Mutating an antibody Fv against a late embryogenesis abundant protein

The target is a late embryogenesis abundant protein from Chitinophaga: MKVCEGTFRMTILAIAAAIALSSCSFFKTPEARLPGKLAIKVFNITPQRPALRVTGVYYNPNNYGFTFTGGELDLRLDTFYLGHVKLDTVMNIPAHATFTVPVIVEPDFAKLGNSGINMADSVQVSFSGTMAGKVGWFSKKIDIKYQGKHFLDISF

The starting Fv, numbered sequentially along each chain: VH: QVHLQQSGAELMKPGASVKISCKATGYTITNSIVEWVKQRPGHGLEWLGEIIPVNGKTHYNEKFKGKATFTTDTSSNTAYMQLSSLTSEDSAVYYCSRMSYLDGVDYWGQGTSVTVSS VL: DIVMTQATPSIPVTPGESVSISCRSNKSLPDSDFSNGLYWFLQRPGQSPRLLIFRVSERASGVPDRFSGSGSGTAFTLRISRVEAADVGIYFCLQGSPYTATFGAGTKLELK

Predicted complex (target, then binder):
Amino acid sequence: MKVCEGTFRMTILAIAAAIALSSCSFFKTPEARLPGKLAIKVFNITPQRPALRVTGVYYNPNNYGFTFTGGELDLRLDTFYLGHVKLDTVMNIPAHATFTVPVIVEPDFAKLGNSGINMADSVQVSFSGTMAGKVGWFSKKIDIKYQGKHFLDISF
Amino acid sequence: QVHLQQSGAELMKPGASVKISCKATGYTITNSIVEWVKQRPGHGLEWLGEIIPVNGKTHYNEKFKGKATFTTDTSSNTAYMQLSSLTSEDSAVYYCSRMSYLDGVDYWGQGTSVTVSS
Amino acid sequence: DIVMTQATPSIPVTPGESVSISCRSNKSLPDSDFSNGLYWFLQRPGQSPRLLIFRVSERASGVPDRFSGSGSGTAFTLRISRVEAADVGIYFCLQGSPYTATFGAGTKLELK
Repeated sequence: MKVCEGTFRMTILAIAAAIALSSCSFFKTPEARLPGKLAIKVFNITPQRPALRVTGVYYNPNNYGFTFTGGELDLRLDTFYLGHVKLDTVMNIPAHATFTVPVIVEPDFAKLGNSGINMADSVQVSFSGTMAGKVGWFSKKIDIKYQGKHFLDISF
Repeated sequence: QVHLQQSGAELMKPGASVKISCKATGYTITNSIVEWVKQRPGHGLEWLGEIIPVNGKTHYNEKFKGKATFTTDTSSNTAYMQLSSLTSEDSAVYYCSRMSYLDGVDYWGQGTSVTVSS
Repeated sequence: DIVMTQATPSIPVTPGESVSISCRSNKSLPDSDFSNGLYWFLQRPGQSPRLLIFRVSERASGVPDRFSGSGSGTAFTLRISRVEAADVGIYFCLQGSPYTATFGAGTKLELK
């Protein structure tokens, strides 16, 4: 197994610094910074396609920037499956920067309404999936898993 | 139905400049990174560089700095590459390409032949 | 400067054979959190290149599982099980880094 135990994998900063020490540098997974009141916008993509916009807030803890090149997520409220989302957005993410990822999901609103979820109370928000990032021709698919309780700040 | 349509073949004289277009349909070009690749017969493939259309940031292969210049026009959903000070070494087929790094879906233009005559 | 060598310029094959195509760099390519920047492309006659493998061993979308990539350090291999007539063409490796990329010279797979 080619894992640097107690050392760092190669990074952009290590390459830019003309890596004379041949050191490894770890890529640190972006950290979720979702607020206690999670904003959700209800809207129609077309009159026949109602949807939710959920905006994730994340922090890049790395000493270098990267390019977000897409992702896929499955979202849940408590045990209710909201849907699967594929993101094809490209964004440049600076080092040590907060960034946002808007996610649009088209749930079955009839089933959501019949789910028994109390939207006026705290709910367990879960999402899992992958994201892809690159620095030049280096690329990484990163597993994402999140669970947290939030009040939903729903707007129309 | 993603498609990259490149401009047609060019017959050029030494010392001139040429601009190759790569028009994207089926997606918005700002949702991609556009790669440029050169292919001469008998010399295989060479990576020229890339542009990130959302902010116009470029990365050039050092060998081609000053030779190639990448731009985009987001209103026409088109990427461009300009080659300057043409020589016979620039006679090649040039490709634009986009790639998804999540699942490895790639799209390539059909190629643009540039011929620099003496 | 990284130089990528594909030592075999041409491999004649019969449909149904298994073949391996080698790609070697002059410098060790370390593993990274962004994975290795090692790619394989196929260019069929008269066509644009197409991605087969990225991140050393991950198959691109729609690529059959008879294609596999492996390797680390300086040595990388593309293996094709049960070659089909449609697999003829030129196979290029590419090593990428944060600011540049280098193709190998290519290995032509051709029918006997």

All structures and binding effects here are computed, not measured.

Heavy-chain V54F + light-chain D33K, when placed in the starting design, shifts predicted binding unfavorably. Heavy-chain V54 only grazes the target, whereas light-chain D33 forms a salt bridge with target K140. A lysine there could turn attraction into repulsion, but the mutant cannot be placed reliably, and either mutation may contribute.

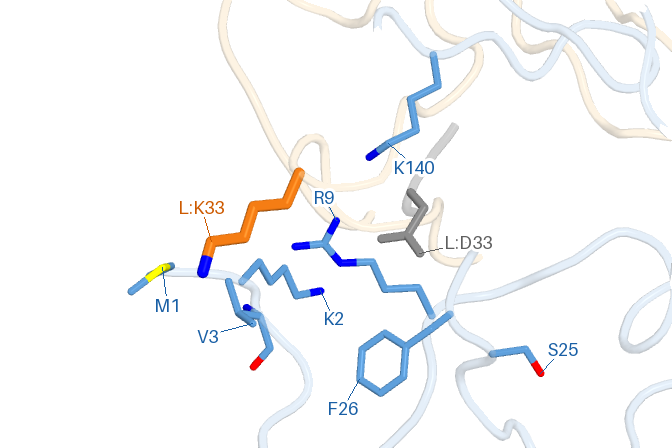
Light-chain D33K overlaid on the earlier pose near target S25, F26 and K140, with the old side chain gray, the new one orange and target residues blue. Only one of the repeated predictions is pictured each time, with dashes for its possible hydrogen bonds; a bond that most other predictions lack is treated as absent in the text.

In the presence of heavy-chain E35W, modelled binding appears greatly diminished. Heavy-chain E35 lies against target W137, as do several residues from both chains. A second tryptophan may overcrowd that pocket, though no dependable structure shows it.

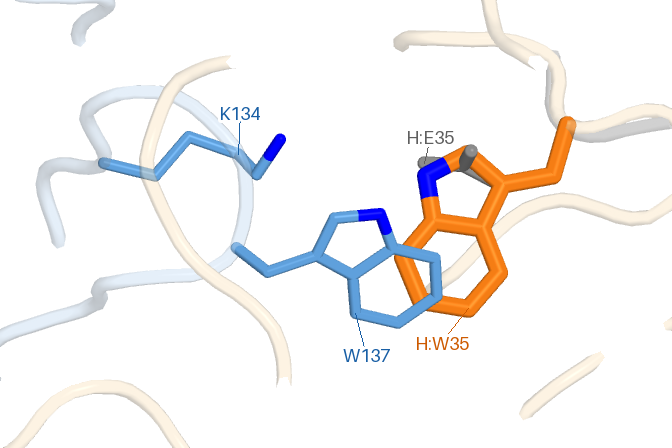
Heavy-chain E35W overlaid on the earlier pose, with target K134 and W137.

Against the starting design, light-chain P30M + P98L is predicted to leave the antibody a far poorer binder. Light-chain P30 has no lasting contact, while P98 touches target F138 and shares a backbone hydrogen bond with target G136. Removing both prolines might loosen their loops, but the resulting pose is uncertain.

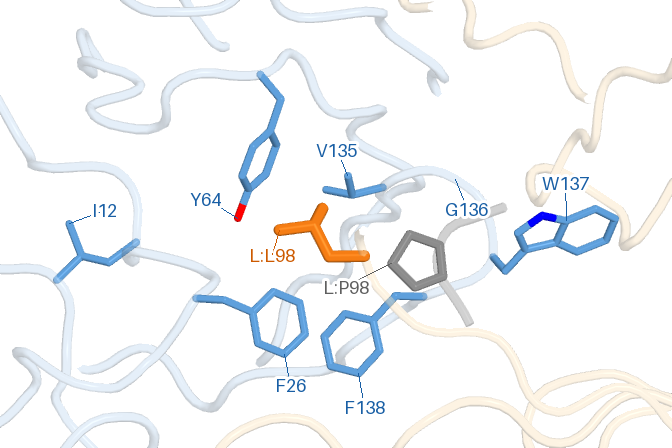
Light-chain P98L near target V135, G136, W137 and F138.

The computed verdict on light-chain G37Y + T100S is sharply reduced binding. Both original residues brush target W137. A tyrosine may not fit where glycine sat, although without a trustworthy pose this remains a guess.

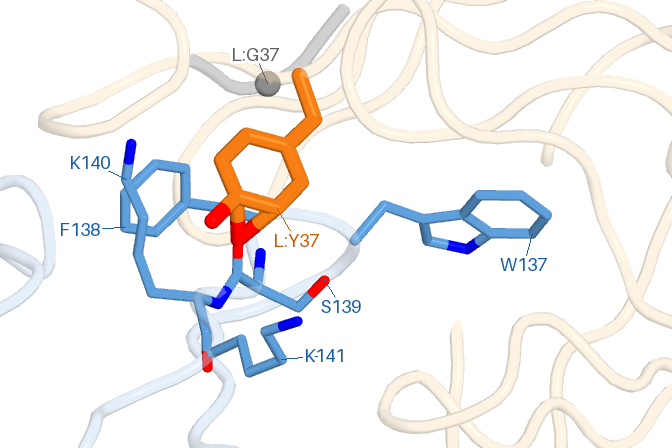
Light-chain G37Y beside target W137 through K141.

The loop mutations heavy-chain N31M + light-chain R55S greatly weaken predicted binding. Heavy-chain N31 is peripheral, whereas light-chain R55 hydrogen-bonds to target S139 despite the like charge of target K141 nearby. Losing that bond may outweigh any relief from repulsion, but the mutant's contacts are unresolved.

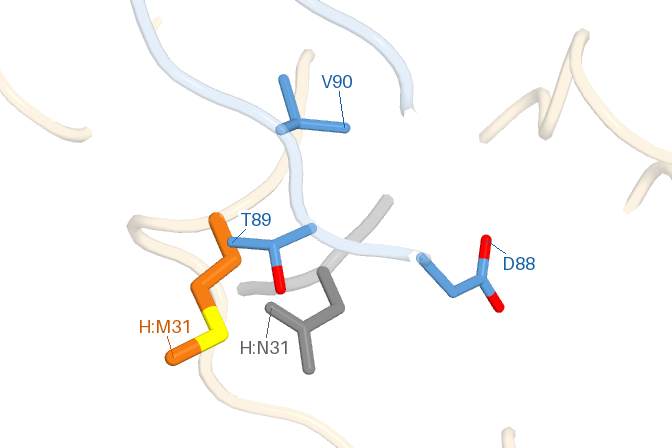
Heavy-chain N31M with target D88, T89 and V90.

Heavy-chain Y101P + L102D is a large predicted loss for binding. In CDR-H3, Y101 rests against target K134 and S139, and L102 covers target G71, E72, A132 and K141. No clear pose emerges, but proline could distort the loop, and aspartate would bring negative charge near target E72.

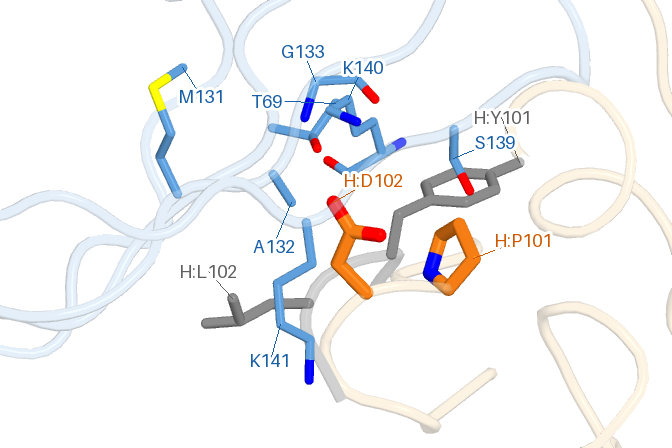
Heavy-chain Y101P + L102D overlaid on the earlier pose, near target T69, A132, S139 and K141.

Heavy-chain L102Y, when placed in the still unchanged starting design, shifts predicted binding favorably. Tyrosine keeps the leucine's contacts, reaches target G70, T130 and M131, and hydrogen-bonds to T130. Glycine and alanine leave a strand surface open, which probably suits a broad ring. This becomes the best design so far.

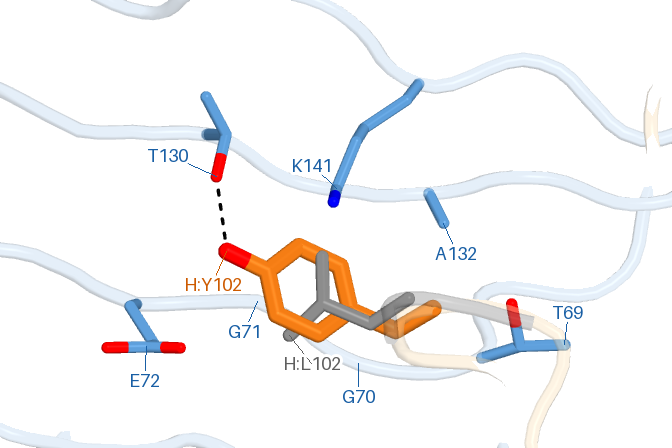
Heavy-chain L102Y among target G70, G71, E72, T130, A132 and K141.

In the presence of heavy-chain I52V + light-chain F34I, computed binding appears diminished. The valine still touches target N92, but the isoleucine loses the phenylalanine's contact with target F138, and neighboring light-chain D33 loses its salt bridge to target K140. This suggests that the ring helps seat CDR-L1.

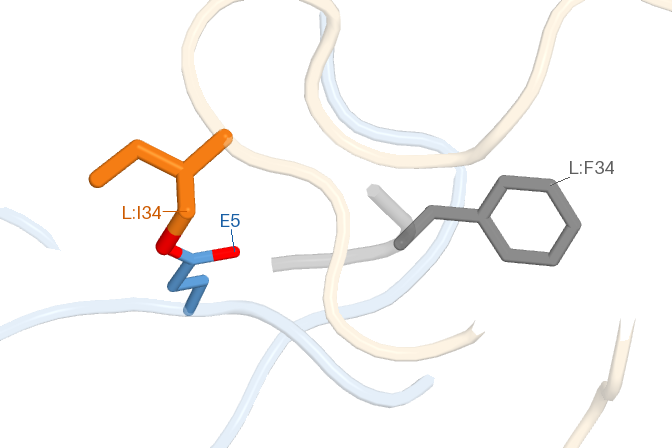
Light-chain F34I with target E5, the earlier antibody overlaid on the new pose.

Against the best design so far, heavy-chain T30R + Y102L is predicted to make a poorer binder. The arginine finds no stable partner. Returning to leucine gives up the hydrogen bond to target T130 and the wider strand coverage, plausibly undoing the earlier gain. The salt bridge from light-chain D33 to target K140 also disappears.

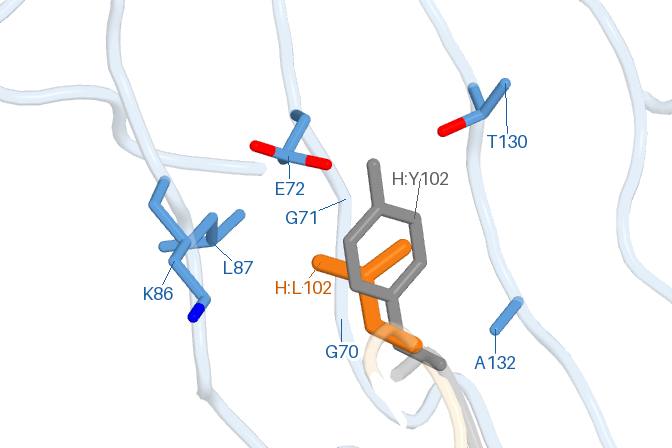
Heavy-chain Y102L near target G70, G71, E72, T130 and A132.

The predicted verdict on heavy-chain N31D + Y101F is essentially unchanged binding. The aspartate stays at the fringe. Phenylalanine keeps the contacts with target T69, K134 and W137 and adds a backbone hydrogen bond to target S139, so this tyrosine's hydroxyl seems dispensable. Neither mutation is kept.

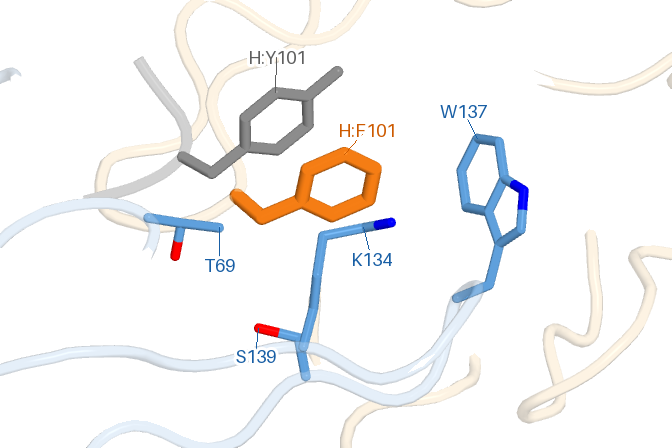
Heavy-chain Y101F with target T69, K134, W137 and S139.

The CDR1 mutations heavy-chain N31Y + light-chain D33L greatly weaken modelled binding. Leucine cannot reproduce the aspartate's salt bridge to target K140, and the complex has no well-defined arrangement. Both replacements of light-chain D33 accompany losses, suggesting that its charge matters, though neither is tested alone.

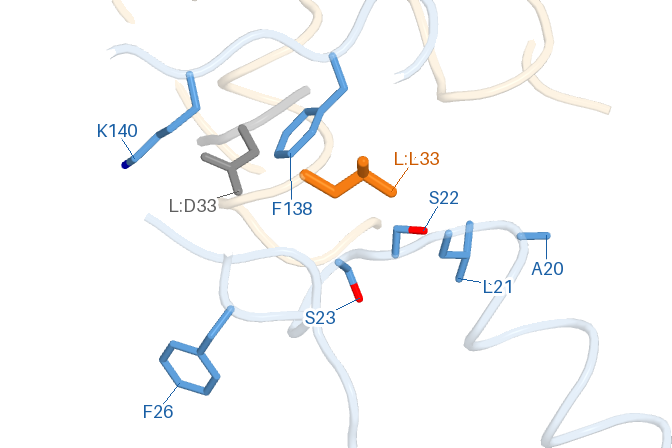
Light-chain D33L near target S23, F26, F138 and K140.

Heavy-chain Y101Q + light-chain P30L is a loss for predicted binding. Glutamine touches target K134 and S139 but no longer T69 or W137, while the leucine picks up target A20. Since phenylalanine is tolerated at heavy-chain position 101, the missing ring is a plausible cause, as is the lost light-chain proline.

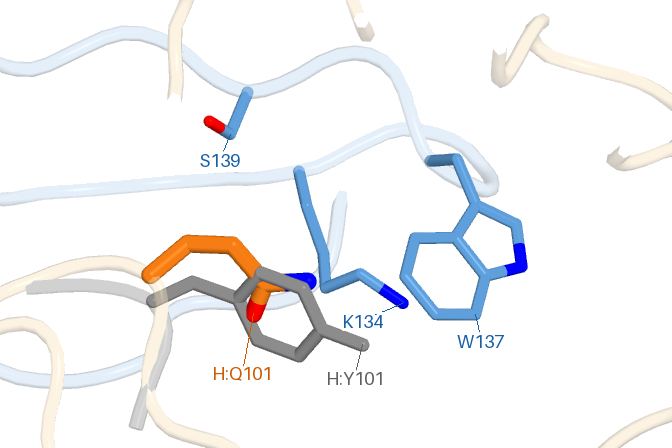
Heavy-chain Y101Q with target K134, W137 and S139, the earlier antibody overlaid on the new pose.

Heavy-chain N55L + Y102F, when placed in the best design so far, shifts computed binding unfavorably. Leucine meets target M91 and N92, and phenylalanine covers the same residues as tyrosine. However, the hydrogen bonds to target N92 and T130 both vanish, and nonpolar contact apparently does not make up for the pair.

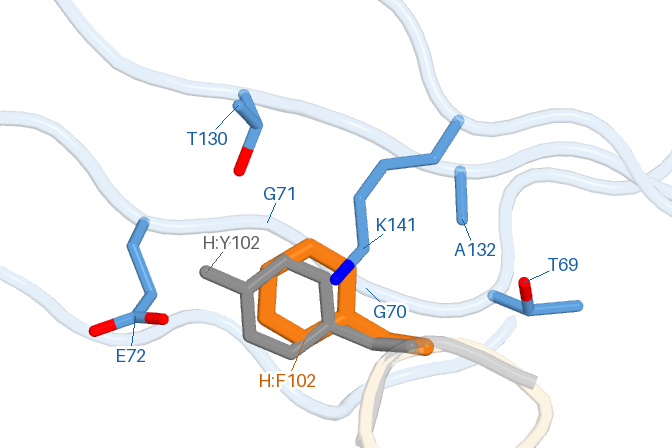
Heavy-chain Y102F among target G70, G71, E72, T130, A132 and K141.

In the presence of heavy-chain N31K, predicted binding appears largely unaffected. Lysine turns a glancing contact into a salt bridge with target D88. At the rim of an interface, competition from water may cancel the value of such a pair. The mutation is not carried forward.

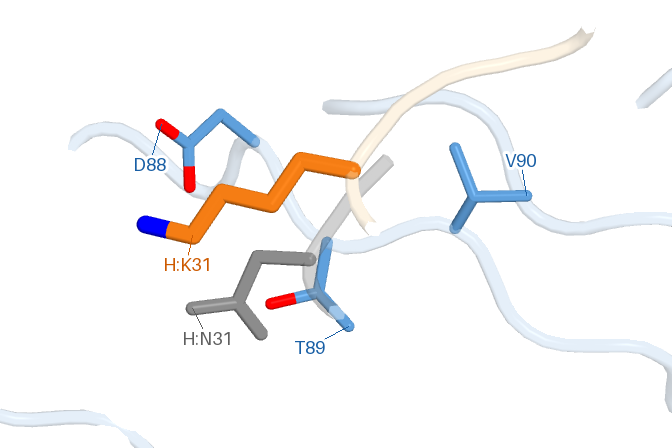
Heavy-chain N31K with target D88, T89 and V90.

Against the best design so far, heavy-chain N55D + S100N is predicted to make a better binder. Aspartate keeps the hydrogen bond to target N92 and sits more snugly against it, while the new asparagine just reaches target T69, where serine had no regular contact. Elsewhere, light-chain N36 replaces P98 against target F138, light-chain R55 settles against target K141, and heavy-chain I33 leaves target V90. The gain cannot be assigned to either mutation, and both are kept.

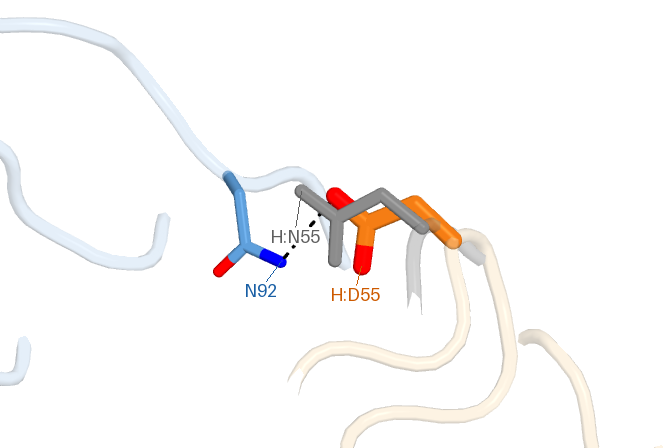
Heavy-chain N55D with target N92.

The computed verdict on light-chain P98L is roughly unchanged binding. Leucine keeps the proline's contact with target V135 and adds F138, but light-chain N36 loses its own contact with that residue, so the exchange may be even. The best design so far retains proline.

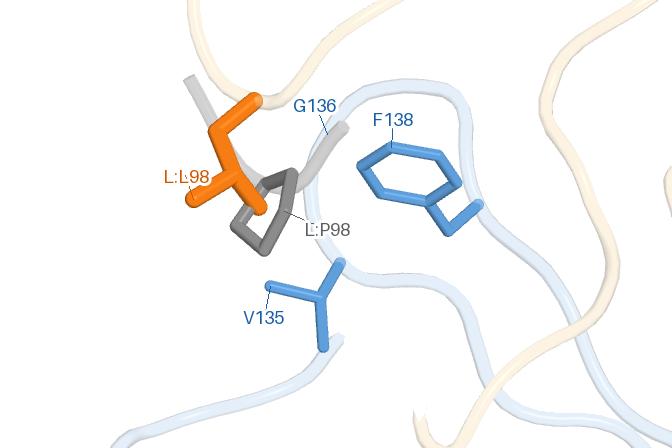
Light-chain P98L with target V135, G136 and F138.

The CDR3 mutations heavy-chain M99I + light-chain P98L strengthen predicted binding. The leucine again meets target V135 and F138, while isoleucine gives up the methionine's contact with target W137. Light-chain D33 closes in on target K140, and light-chain F34 gains target F27 and K134. Because the leucine alone is neutral, the isoleucine seems to make the difference, at least in its company. Its own contacts do not explain why, so it may act by repositioning the loops. Both mutations are kept.

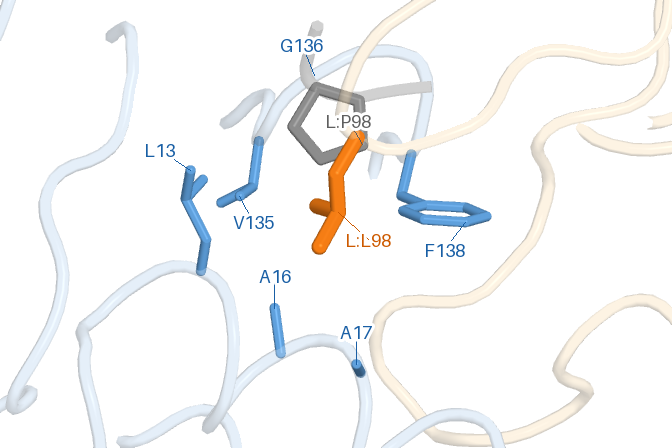
Light-chain P98L near target L13, A17, V135 and F138.

The best design overall carries heavy-chain N55D + M99I + S100N + L102Y and light-chain P98L, and is predicted to bind far better than the start, with a confidently modelled interface.

Its sequence: VH: QVHLQQSGAELMKPGASVKISCKATGYTITNSIVEWVKQRPGHGLEWLGEIIPVDGKTHYNEKFKGKATFTTDTSSNTAYMQLSSLTSEDSAVYYCSRINYYDGVDYWGQGTSVTVSS VL: DIVMTQATPSIPVTPGESVSISCRSNKSLPDSDFSNGLYWFLQRPGQSPRLLIFRVSERASGVPDRFSGSGSGTAFTLRISRVEAADVGIYFCLQGSLYTATFGAGTKLELK

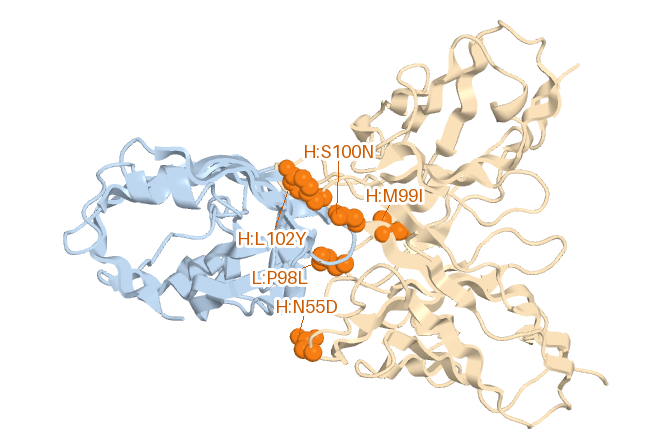
The final complex, with the target pale blue, the antibody pale orange and the mutated side chains as orange spheres.

The predictions favor an antibody that surrounds target W137 and covers the neighboring strands. Heavy-chain E35, W47 and Y101 and light-chain Y39, L94 and A101 line that pocket. Heavy-chain position 102 does best with tyrosine, which spans the strands and hydrogen-bonds to target T130. Aromatic rings appear preferred at heavy-chain 101 and light-chain 34, as does a hydrogen-bonding partner for target N92 at heavy-chain 55, where aspartate helps together with heavy-chain N100. Heavy-chain I99 is favored alongside light-chain L98.

Acidic side chains meet the target's lysines: heavy-chain E50 and D103 pair with target K134 and K86, and light-chain D33 and E58 with target K140 and K141. The predictions argue against tryptophan at heavy-chain 35 and, from paired mutations only, against bulk at light-chain 37 or replacing light-chain P30, D33 or R55. An extra salt bridge from heavy-chain 31 is expected to add little.